# Side-chain changes in a minibinder against Funneliformis 13461_t:CDS:1

The site on 13461_t:CDS:1, a Funneliformis protein, mixes positively charged arginines with nonpolar side chains across helices and loops. A binder must cover the nonpolar surface while leaving those charges paired or exposed to water. All effects on binding described here are estimated from computed structures, and none has been tested by experiment.

Target sequence, possibly a single domain: MARRQDIQYILTNIDIDAVQNLPFNNDAQSVAAFARNRRIQRIITGRSLMERNVKREVTRILRSQNRYLTSIITLRLWRNCPNLRRQEFIRLAHAANSINRAMLPPRTMGFGNLMVSINIPQETRTEFESNLFHGVEF

Starting 64-residue minibinder: SLTVDELYDEFAEIQHRYVLAGGDLDLFREVEREFRRAERDYLRTGDFERFSRALSELAARIAA

Modelled complex:
Amino acid sequence: MARRQDIQYILTNIDIDAVQNLPFNNDAQSVAAFARNRRIQRIITGRSLMERNVKREVTRILRSQNRYLTSIITLRLWRNCPNLRRQEFIRLAHAANSINRAMLPPRTMGFGNLMVSINIPQETRTEFESNLFHGVEF
Amino acid sequence: SLTVDELYDEFAEIQHRYVLAGGDLDLFREVEREFRRAERDYLRTGDFERFSRALSELAARIAA
């Protein structure tokens, strides 16, 4: 449960440059590989990439993880992010999704042994909180 | 038409507003389950138009 005091405290102490930094040095292959290794496979979005940075900052500021506050803070900071920087996050996400989609078996092609971890769902303990904000532990 | 990112951002904003307005949590949970089903279907089929329509219908249920 998020309180208004916690949100304002985080916003006062958060490092905006850290939040707006492109993850994995803007390397789509690294982003794609990281996403493939997660238990729950999700679509990668530009905001979800920023959310990883926000999660690190929220954890640093509060000295504990808080998925709900991370999601709320991310929505606020994404909305206020300069458009050019948002587009860089979006392009990185789209490139990573394209890499991972290209690893799926072709429908009309013959059989191939592809890595199938992308399509193997796994249980998550925070499904409610994750579903509330579409959070990705990216 | 919306991109994947725009669709997700718009849906997240609607969900956020619904929760902040004191929305019915049982309905919210139902909408989330249906959203995750639609997302899995999209990952499997690549049918963006169907996914977009599904999210628009879900958003309408909680956008009141």
């Amino acid at each position: 449960m998020a309180r208004r005091q916690d949100i304002q405290y985080i916003l006062t102490n958060i490092d905006i440059d850290a939040v707006q930094n492109l993850p994995f040095n803007n390397d789509a292959q690294s982003v794609a590989a990281f996403a493939r290794n997660r238990r729950i496979q999700r679509i990668i979005t530009g905001r979800s990439l920023m959310e990883r940075n926000v999660k690190r900052e929220v954890t640093r500021i509060l000295r504990s993880q808080n998925r709900y506050l991370t999601s709320i803070i991310t929505l606020r900071l994404w909305r206020n992010c300069p458009n050019l920087r948002r587009q860089e996050f979006i392009r990185l996400a789209h490139a990573a999704n394209s890499i991972n989609r290209a690893m799926l078996p072709p429908r009309t092609m013959g059989f191939g042994n592809l890595m199938v971890s992308i399509n193997i769902p796994q249980e998550t303990r925070t499904e409610f909180e994750s579903n509330l904000f579409h959070g990705v532990e990216f | 038409s919306l991109t994947v990112d725009e669709l997700y951002d718009e849906f997240a904003e609607i969900q956020h507003r619904y929760v902040l307005a004191g929305g019915d949590l049982d309905l919210f949970r139902e909408v989330e389950r249906e959203f995750r089903r639609a997302e899995r279907d999209y990952l499997r089929t690549g049918d963006f138009e169907r996914f977009s329509r599904a999210l628009s219908e879900l958003a309408a249920r909680i956008a009141a």

Each candidate is compared with its parent, the best design up to that point.

## Asp5Glu + Leu27Phe + Leu55Ile

Asp5Glu + Leu27Phe + Leu55Ile ranks higher than the starting design and becomes the parent. In binder helix 1, Glu5 keeps the aspartate's packing against target Thr45 and Ile90 and its hydrogen bond to the Gly46 backbone. Binder positions 27 (helix 2) and 55 (helix 3) make no consistent target contact before or after. The binder shifts, bringing its Phe28 against target Tyr68, but this candidate cannot separate the three mutations.

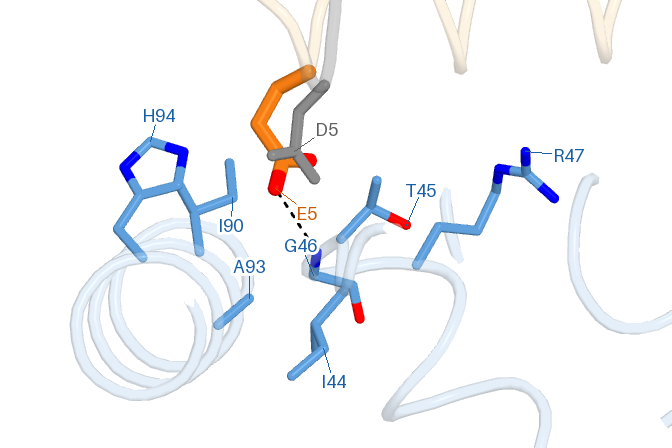
Asp5Glu, with the old side chain gray, the new one orange, and target residues including Thr45, Gly46 and Ile90 blue. The close-ups each come from a single predicted structure, whose polar contacts are dashed; the description keeps to bonds found in a majority of the models.

## Val19Ile

Val19Ile is predicted to strengthen binding greatly and is carried forward. The valine in helix 1 has no stable partner, and isoleucine only grazes target Ala2. The benefit may come from the accompanying repositioning: binder His16 gains a hydrogen bond to target Ser71, while binder Asp9 and Leu20 settle against target Leu75 and Ala2, respectively.

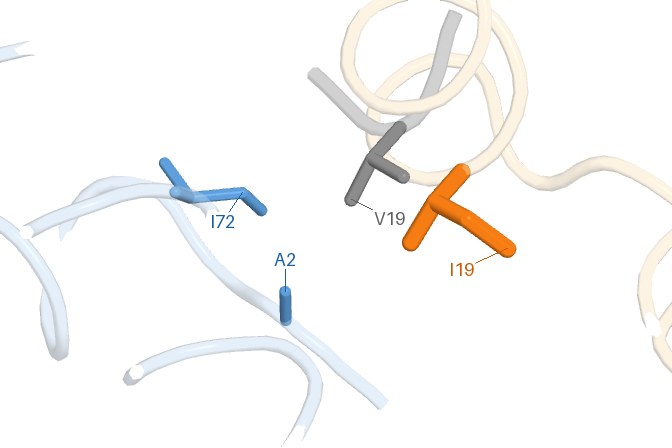
Val19Ile with target Ala2 and Ile72.

## Arg36Asp

Arg36Asp leaves predicted affinity about unchanged and is not kept. In helix 2, it replaces a like-charge encounter with target Arg42 by a salt bridge, and binder Glu39 also pairs with that arginine. These apparently favorable contacts do not explain the lack of gain.

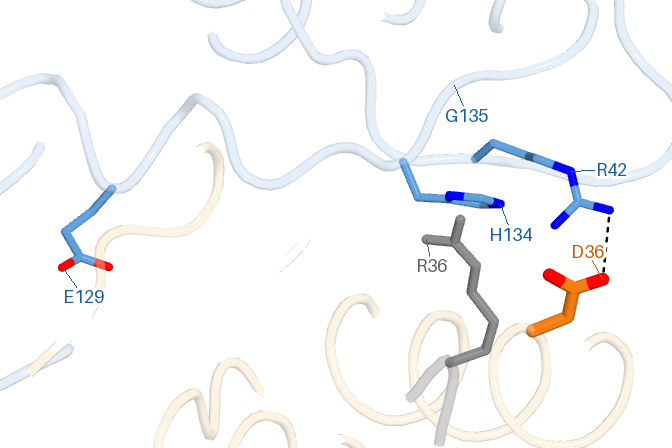
Arg36Asp with target Arg42, Glu129 and His134.

## Leu20Val + Leu43Thr + Arg44Leu

Leu20Val + Leu43Thr + Arg44Leu is far less likely to bind, by the model, and is dropped. In the parent, Leu20 of helix 1 rests on target Ala2, Ile7 and Ile72, and Leu43 of helix 2 on target Gln41, Ile43 and Phe128. Binder Arg44 has no regular contact. The candidate cannot be placed reliably, perhaps because two packing side chains shrink at once.

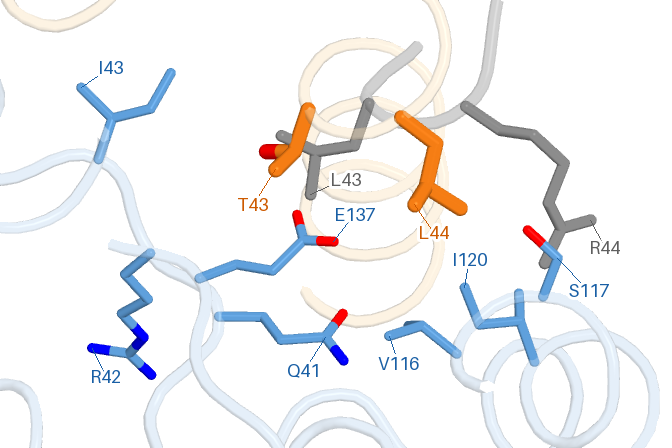
Leu43Thr and Arg44Leu with target Gln41, Arg42 and Ile43.

## Asp9Tyr

Asp9Tyr is expected to reduce affinity sharply. The aspartate in helix 1 forms a salt bridge with target Arg47 and a hydrogen bond with Trp78. Tyrosine lies against target Leu75 and Trp78 and hydrogen-bonds to Arg79, but these contacts apparently cannot replace those of a compact carboxylate.

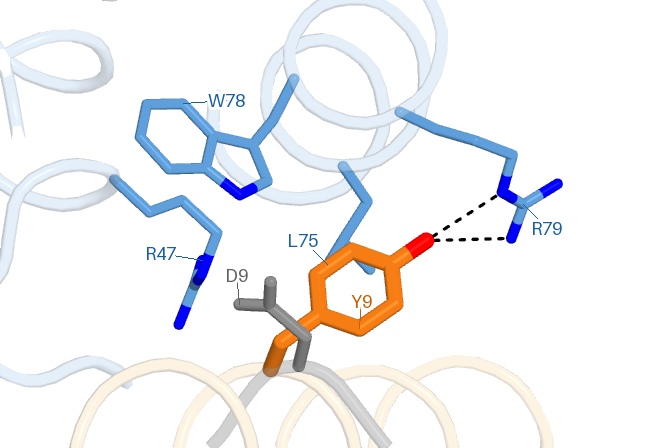
Asp9Tyr with target Arg47, Leu75, Trp78 and Arg79.

## Glu5Asp

The reversion Glu5Asp ranks lower, so glutamate stays. Both residues contact target Thr45, Gly46 and Ile90, but with aspartate the binder moves and its Leu20 leaves target Ala2 and Ile7. The extra methylene may let helix 1 hold both regions together.

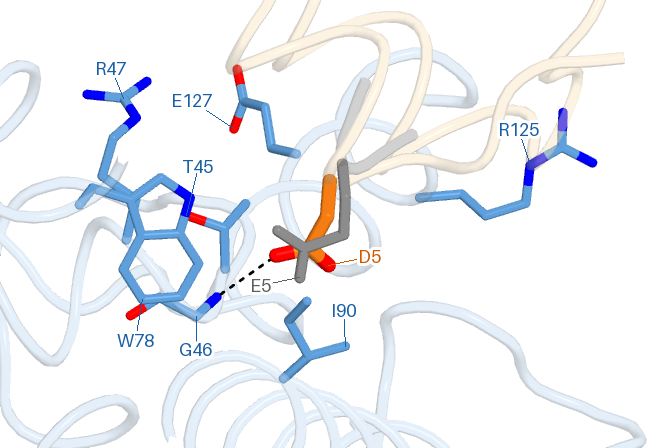
Glu5Asp with target Thr45, Gly46 and Ile90.

## Leu43His

Leu43His is predicted to weaken binding severely. Leucine's packing against target Gln41, Ile43 and Phe128 gives way to a complex too uncertain to interpret. A flat, polar imidazole probably substitutes poorly for an aliphatic side chain here.

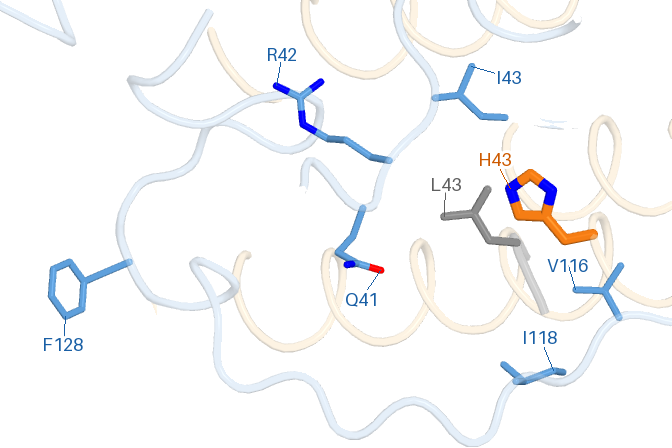
Leu43His with target Gln41, Ile43 and Phe128.

## Leu43Lys

Leu43Lys ranks far below the parent. It removes the same leucine, and no dependable binding arrangement emerges. A positive charge is plausibly unwelcome at a largely nonpolar contact beside target Arg42.

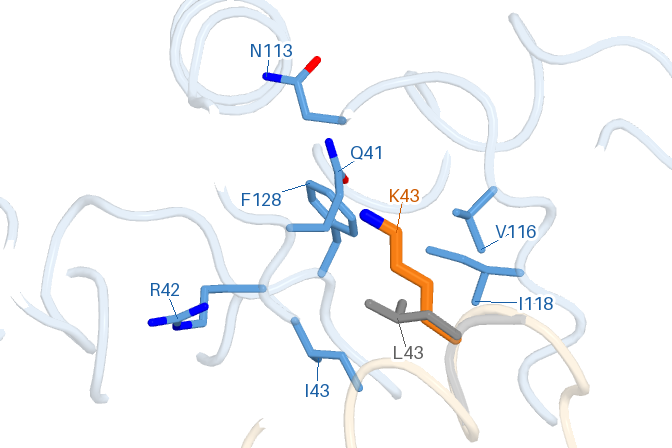
Leu43Lys laid onto the parent's pose, with target Gln41, Arg42, Ile43 and Phe128.

## Leu25Gly

With Leu25Gly, the design is much less likely to bind, by the model. The leucine in helix 2 only brushes target Tyr68, as glycine does target Met1, but binder His16 loses its hold on target Ser71. Glycine favors helices poorly, so the damage may arise within the binder's own fold.

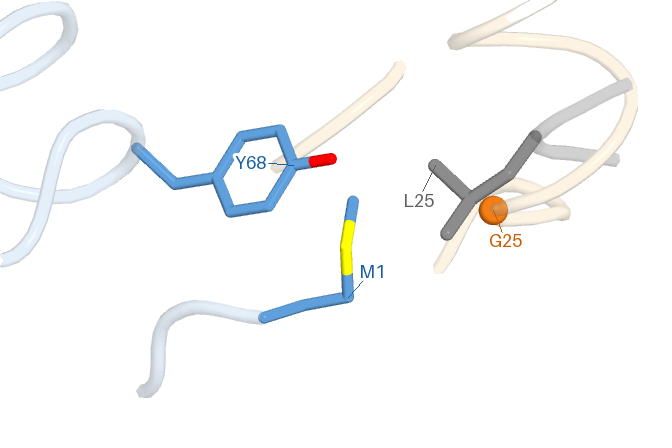
Leu25Gly with target Met1 and Tyr68.

## Leu43Ile

Leu43Ile is expected to enhance affinity and gives the new parent. The isoleucine retains target Gln41 and Ile43, exchanges Phe128 for Arg42, and adds a backbone hydrogen bond with target Arg107. Binder Glu5 also gains a hydrogen bond to target His94. Moving the branch point while staying aliphatic seems to improve the fit to this target loop.

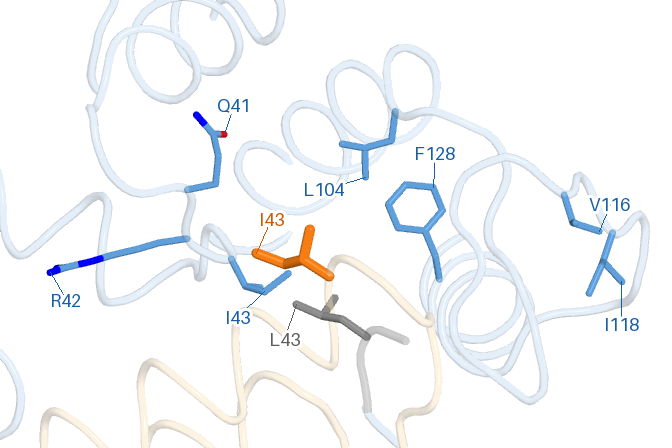
Leu43Ile with target Gln41, Arg42, Ile43 and Leu104.

## Glu5Gly + Leu20Ser + Arg36Glu

Glu5Gly + Leu20Ser + Arg36Glu ranks far lower and is discarded. The binder docks differently, with its Gly5 losing all of glutamate's partners. Binder Ser20 merely skims target Arg76, whereas leucine covers target Arg4, Ile7 and Ile72. A salt bridge from binder Glu36 to target Arg67 apparently fails to compensate, though the individual effects are unresolved.

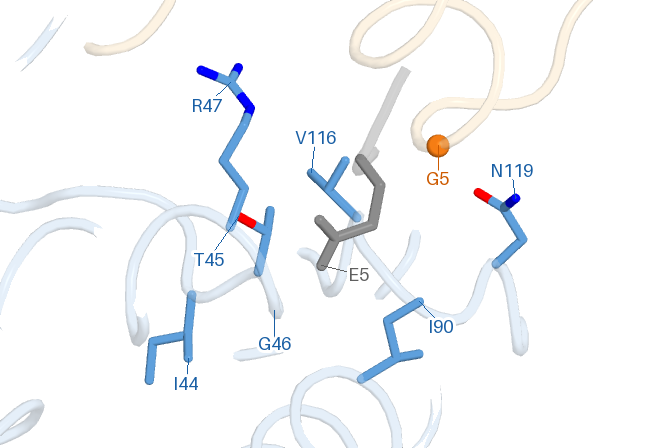
Glu5Gly with target Thr45, Gly46 and Ile90.

## Phe48Trp

Phe48Trp ranks about level with the parent and is not adopted. The phenylalanine in helix 3 has only marginal contact with target Glu123, and tryptophan has no lasting partner, suggesting a peripheral position.

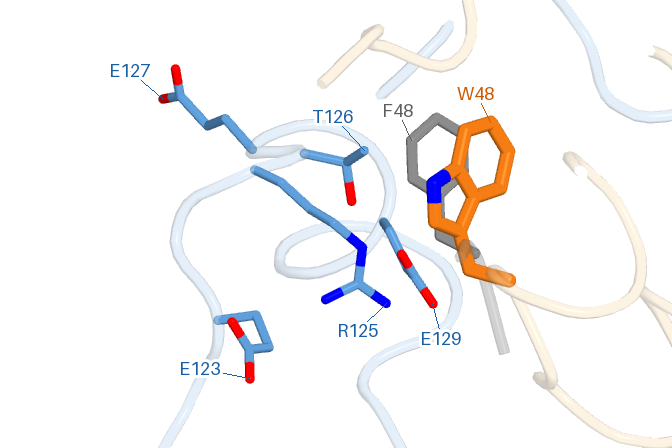
Phe48Trp with target Glu123, Arg125 and Glu127.

## Glu32Arg

Glu32Arg is predicted to weaken binding greatly. The glutamate in helix 2 forms a salt bridge with target Arg67, while arginine lies against target Phe128 instead. Charge reversal probably drives the loss, and the shifted binder also gives up hydrogen bonds to target His94 and Arg47.

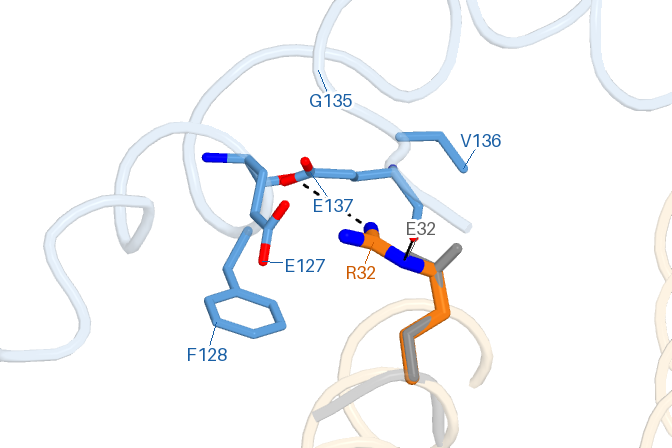
Glu32Arg, with the parent laid onto the new pose, beside target Glu127, Phe128 and Glu137.

## Tyr8Leu

Tyr8Leu has little effect on expected affinity, and the parent stands. This helix 1 position loses target Thr45 but keeps target Ile43 and the backbone hydrogen bond with Arg47. Binder Phe51 now also reaches target Ile43, which may offset the missing ring.

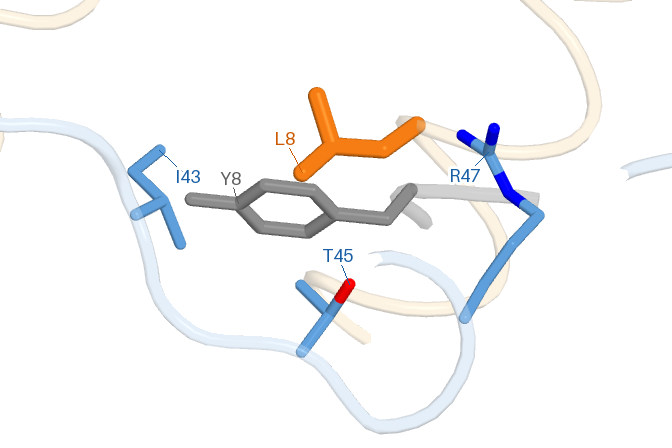
Tyr8Leu with target Ile43, Thr45 and Arg47.

## Glu13Phe

Glu13Phe is expected to reduce affinity. Helix 1 trades a salt bridge with target Arg79 for packing against Leu75, and binder Glu5 and Asp9 lose target His94 and Leu75, respectively. The added nonpolar contact seems worth less than what it displaces.

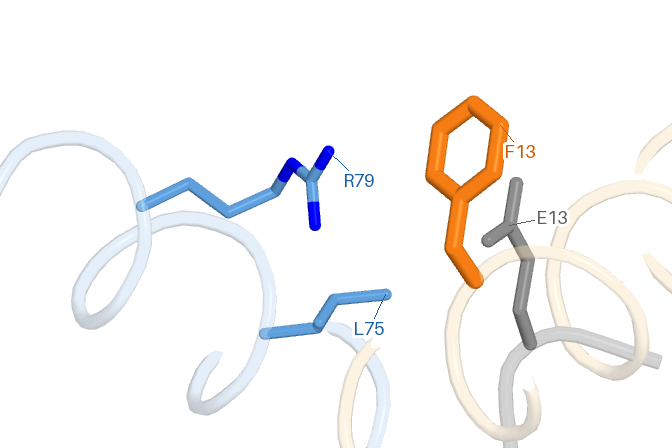
Glu13Phe with target Leu75 and Arg79.

## Leu20Phe

Leu20Phe ranks much lower than the parent. Phenylalanine keeps target Ile7 and Ile72 but loses Arg4, and binder Asp9 slips off target Leu75. A rigid ring may fit this patch less well than leucine does.

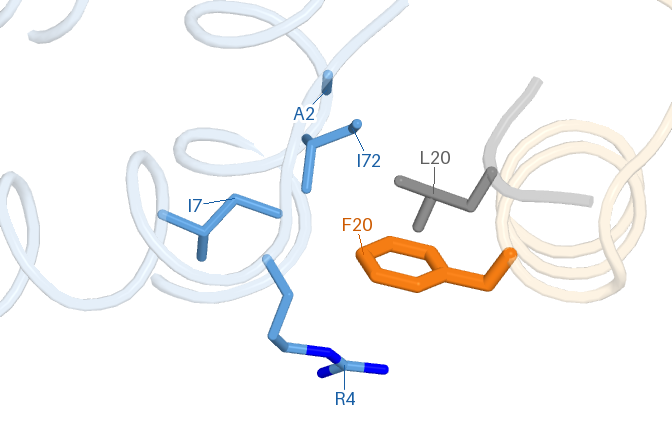
Leu20Phe with target Arg4, Ile7 and Ile72.

## Glu6Ala + Glu10Asp + Asp47Glu

Glu6Ala + Glu10Asp + Asp47Glu is about as likely to bind as the parent, by the model, and is not retained. In helix 1, Glu6 has no consistent partner and Glu10 scarcely reaches target Arg79, while Asp47 in a binder loop sits near the like-charged target Glu123. None of the replacements engages the target steadily, consistent with minor roles.

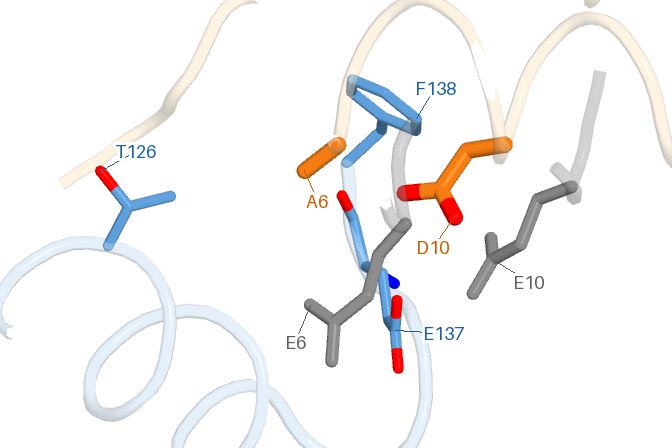
Glu10Asp and Glu6Ala with target Thr126, Glu137 and Phe138.

## Leu20Tyr

Leu20Tyr is predicted to weaken binding. Of leucine's target partners Arg4, Ile7 and Ile72, tyrosine keeps only Ile7, again suggesting a poor fit for a ring. The contacts do not explain why the penalty is milder than with phenylalanine.

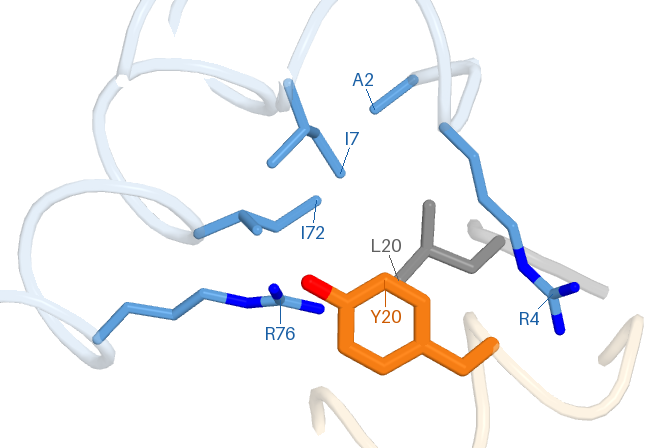
Leu20Tyr with target Arg4, Ile7, Ile72 and Arg76.

## Asp5Glu + Val19Ile + Leu27Phe + Leu43Ile + Leu55Ile

The best design overall is the Leu43Ile candidate, which carries these five mutations. It ranks far higher than the starting design, and its interface is predicted with confidence.

Final sequence: SLTVEELYDEFAEIQHRYILAGGDLDFFREVEREFRRAERDYIRTGDFERFSRAISELAARIAA

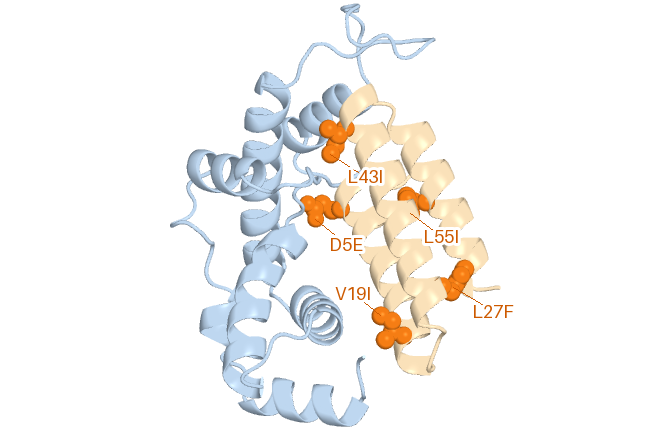
The final complex, with the target pale blue, the binder pale orange, and side chains that differ from the start as orange spheres.

## What the predictions favor

The predictions favor acidic binder residues facing the target's helical arginines: Asp9 with Arg47, Glu13 with Arg79 and Glu32 with Arg67. At binder position 5, glutamate is preferred to aspartate near target Gly46 and His94. Not every charge pair helps, since one added at target Arg42 brings no predicted gain.

For packing, the model prefers branched aliphatic side chains on the binder: Ile19 near the target's N-terminus, Leu20 against target Ile7 and Ile72, and Ile43 against the target's Gln41–Ile43 loop. Binder positions 6, 8, 10, 36, 47 and 48 each tolerate a substitution. The predictions argue against aromatic rings at binder positions 9, 13 and 20, glycine at 25, arginine at 32, and histidine or lysine at 43.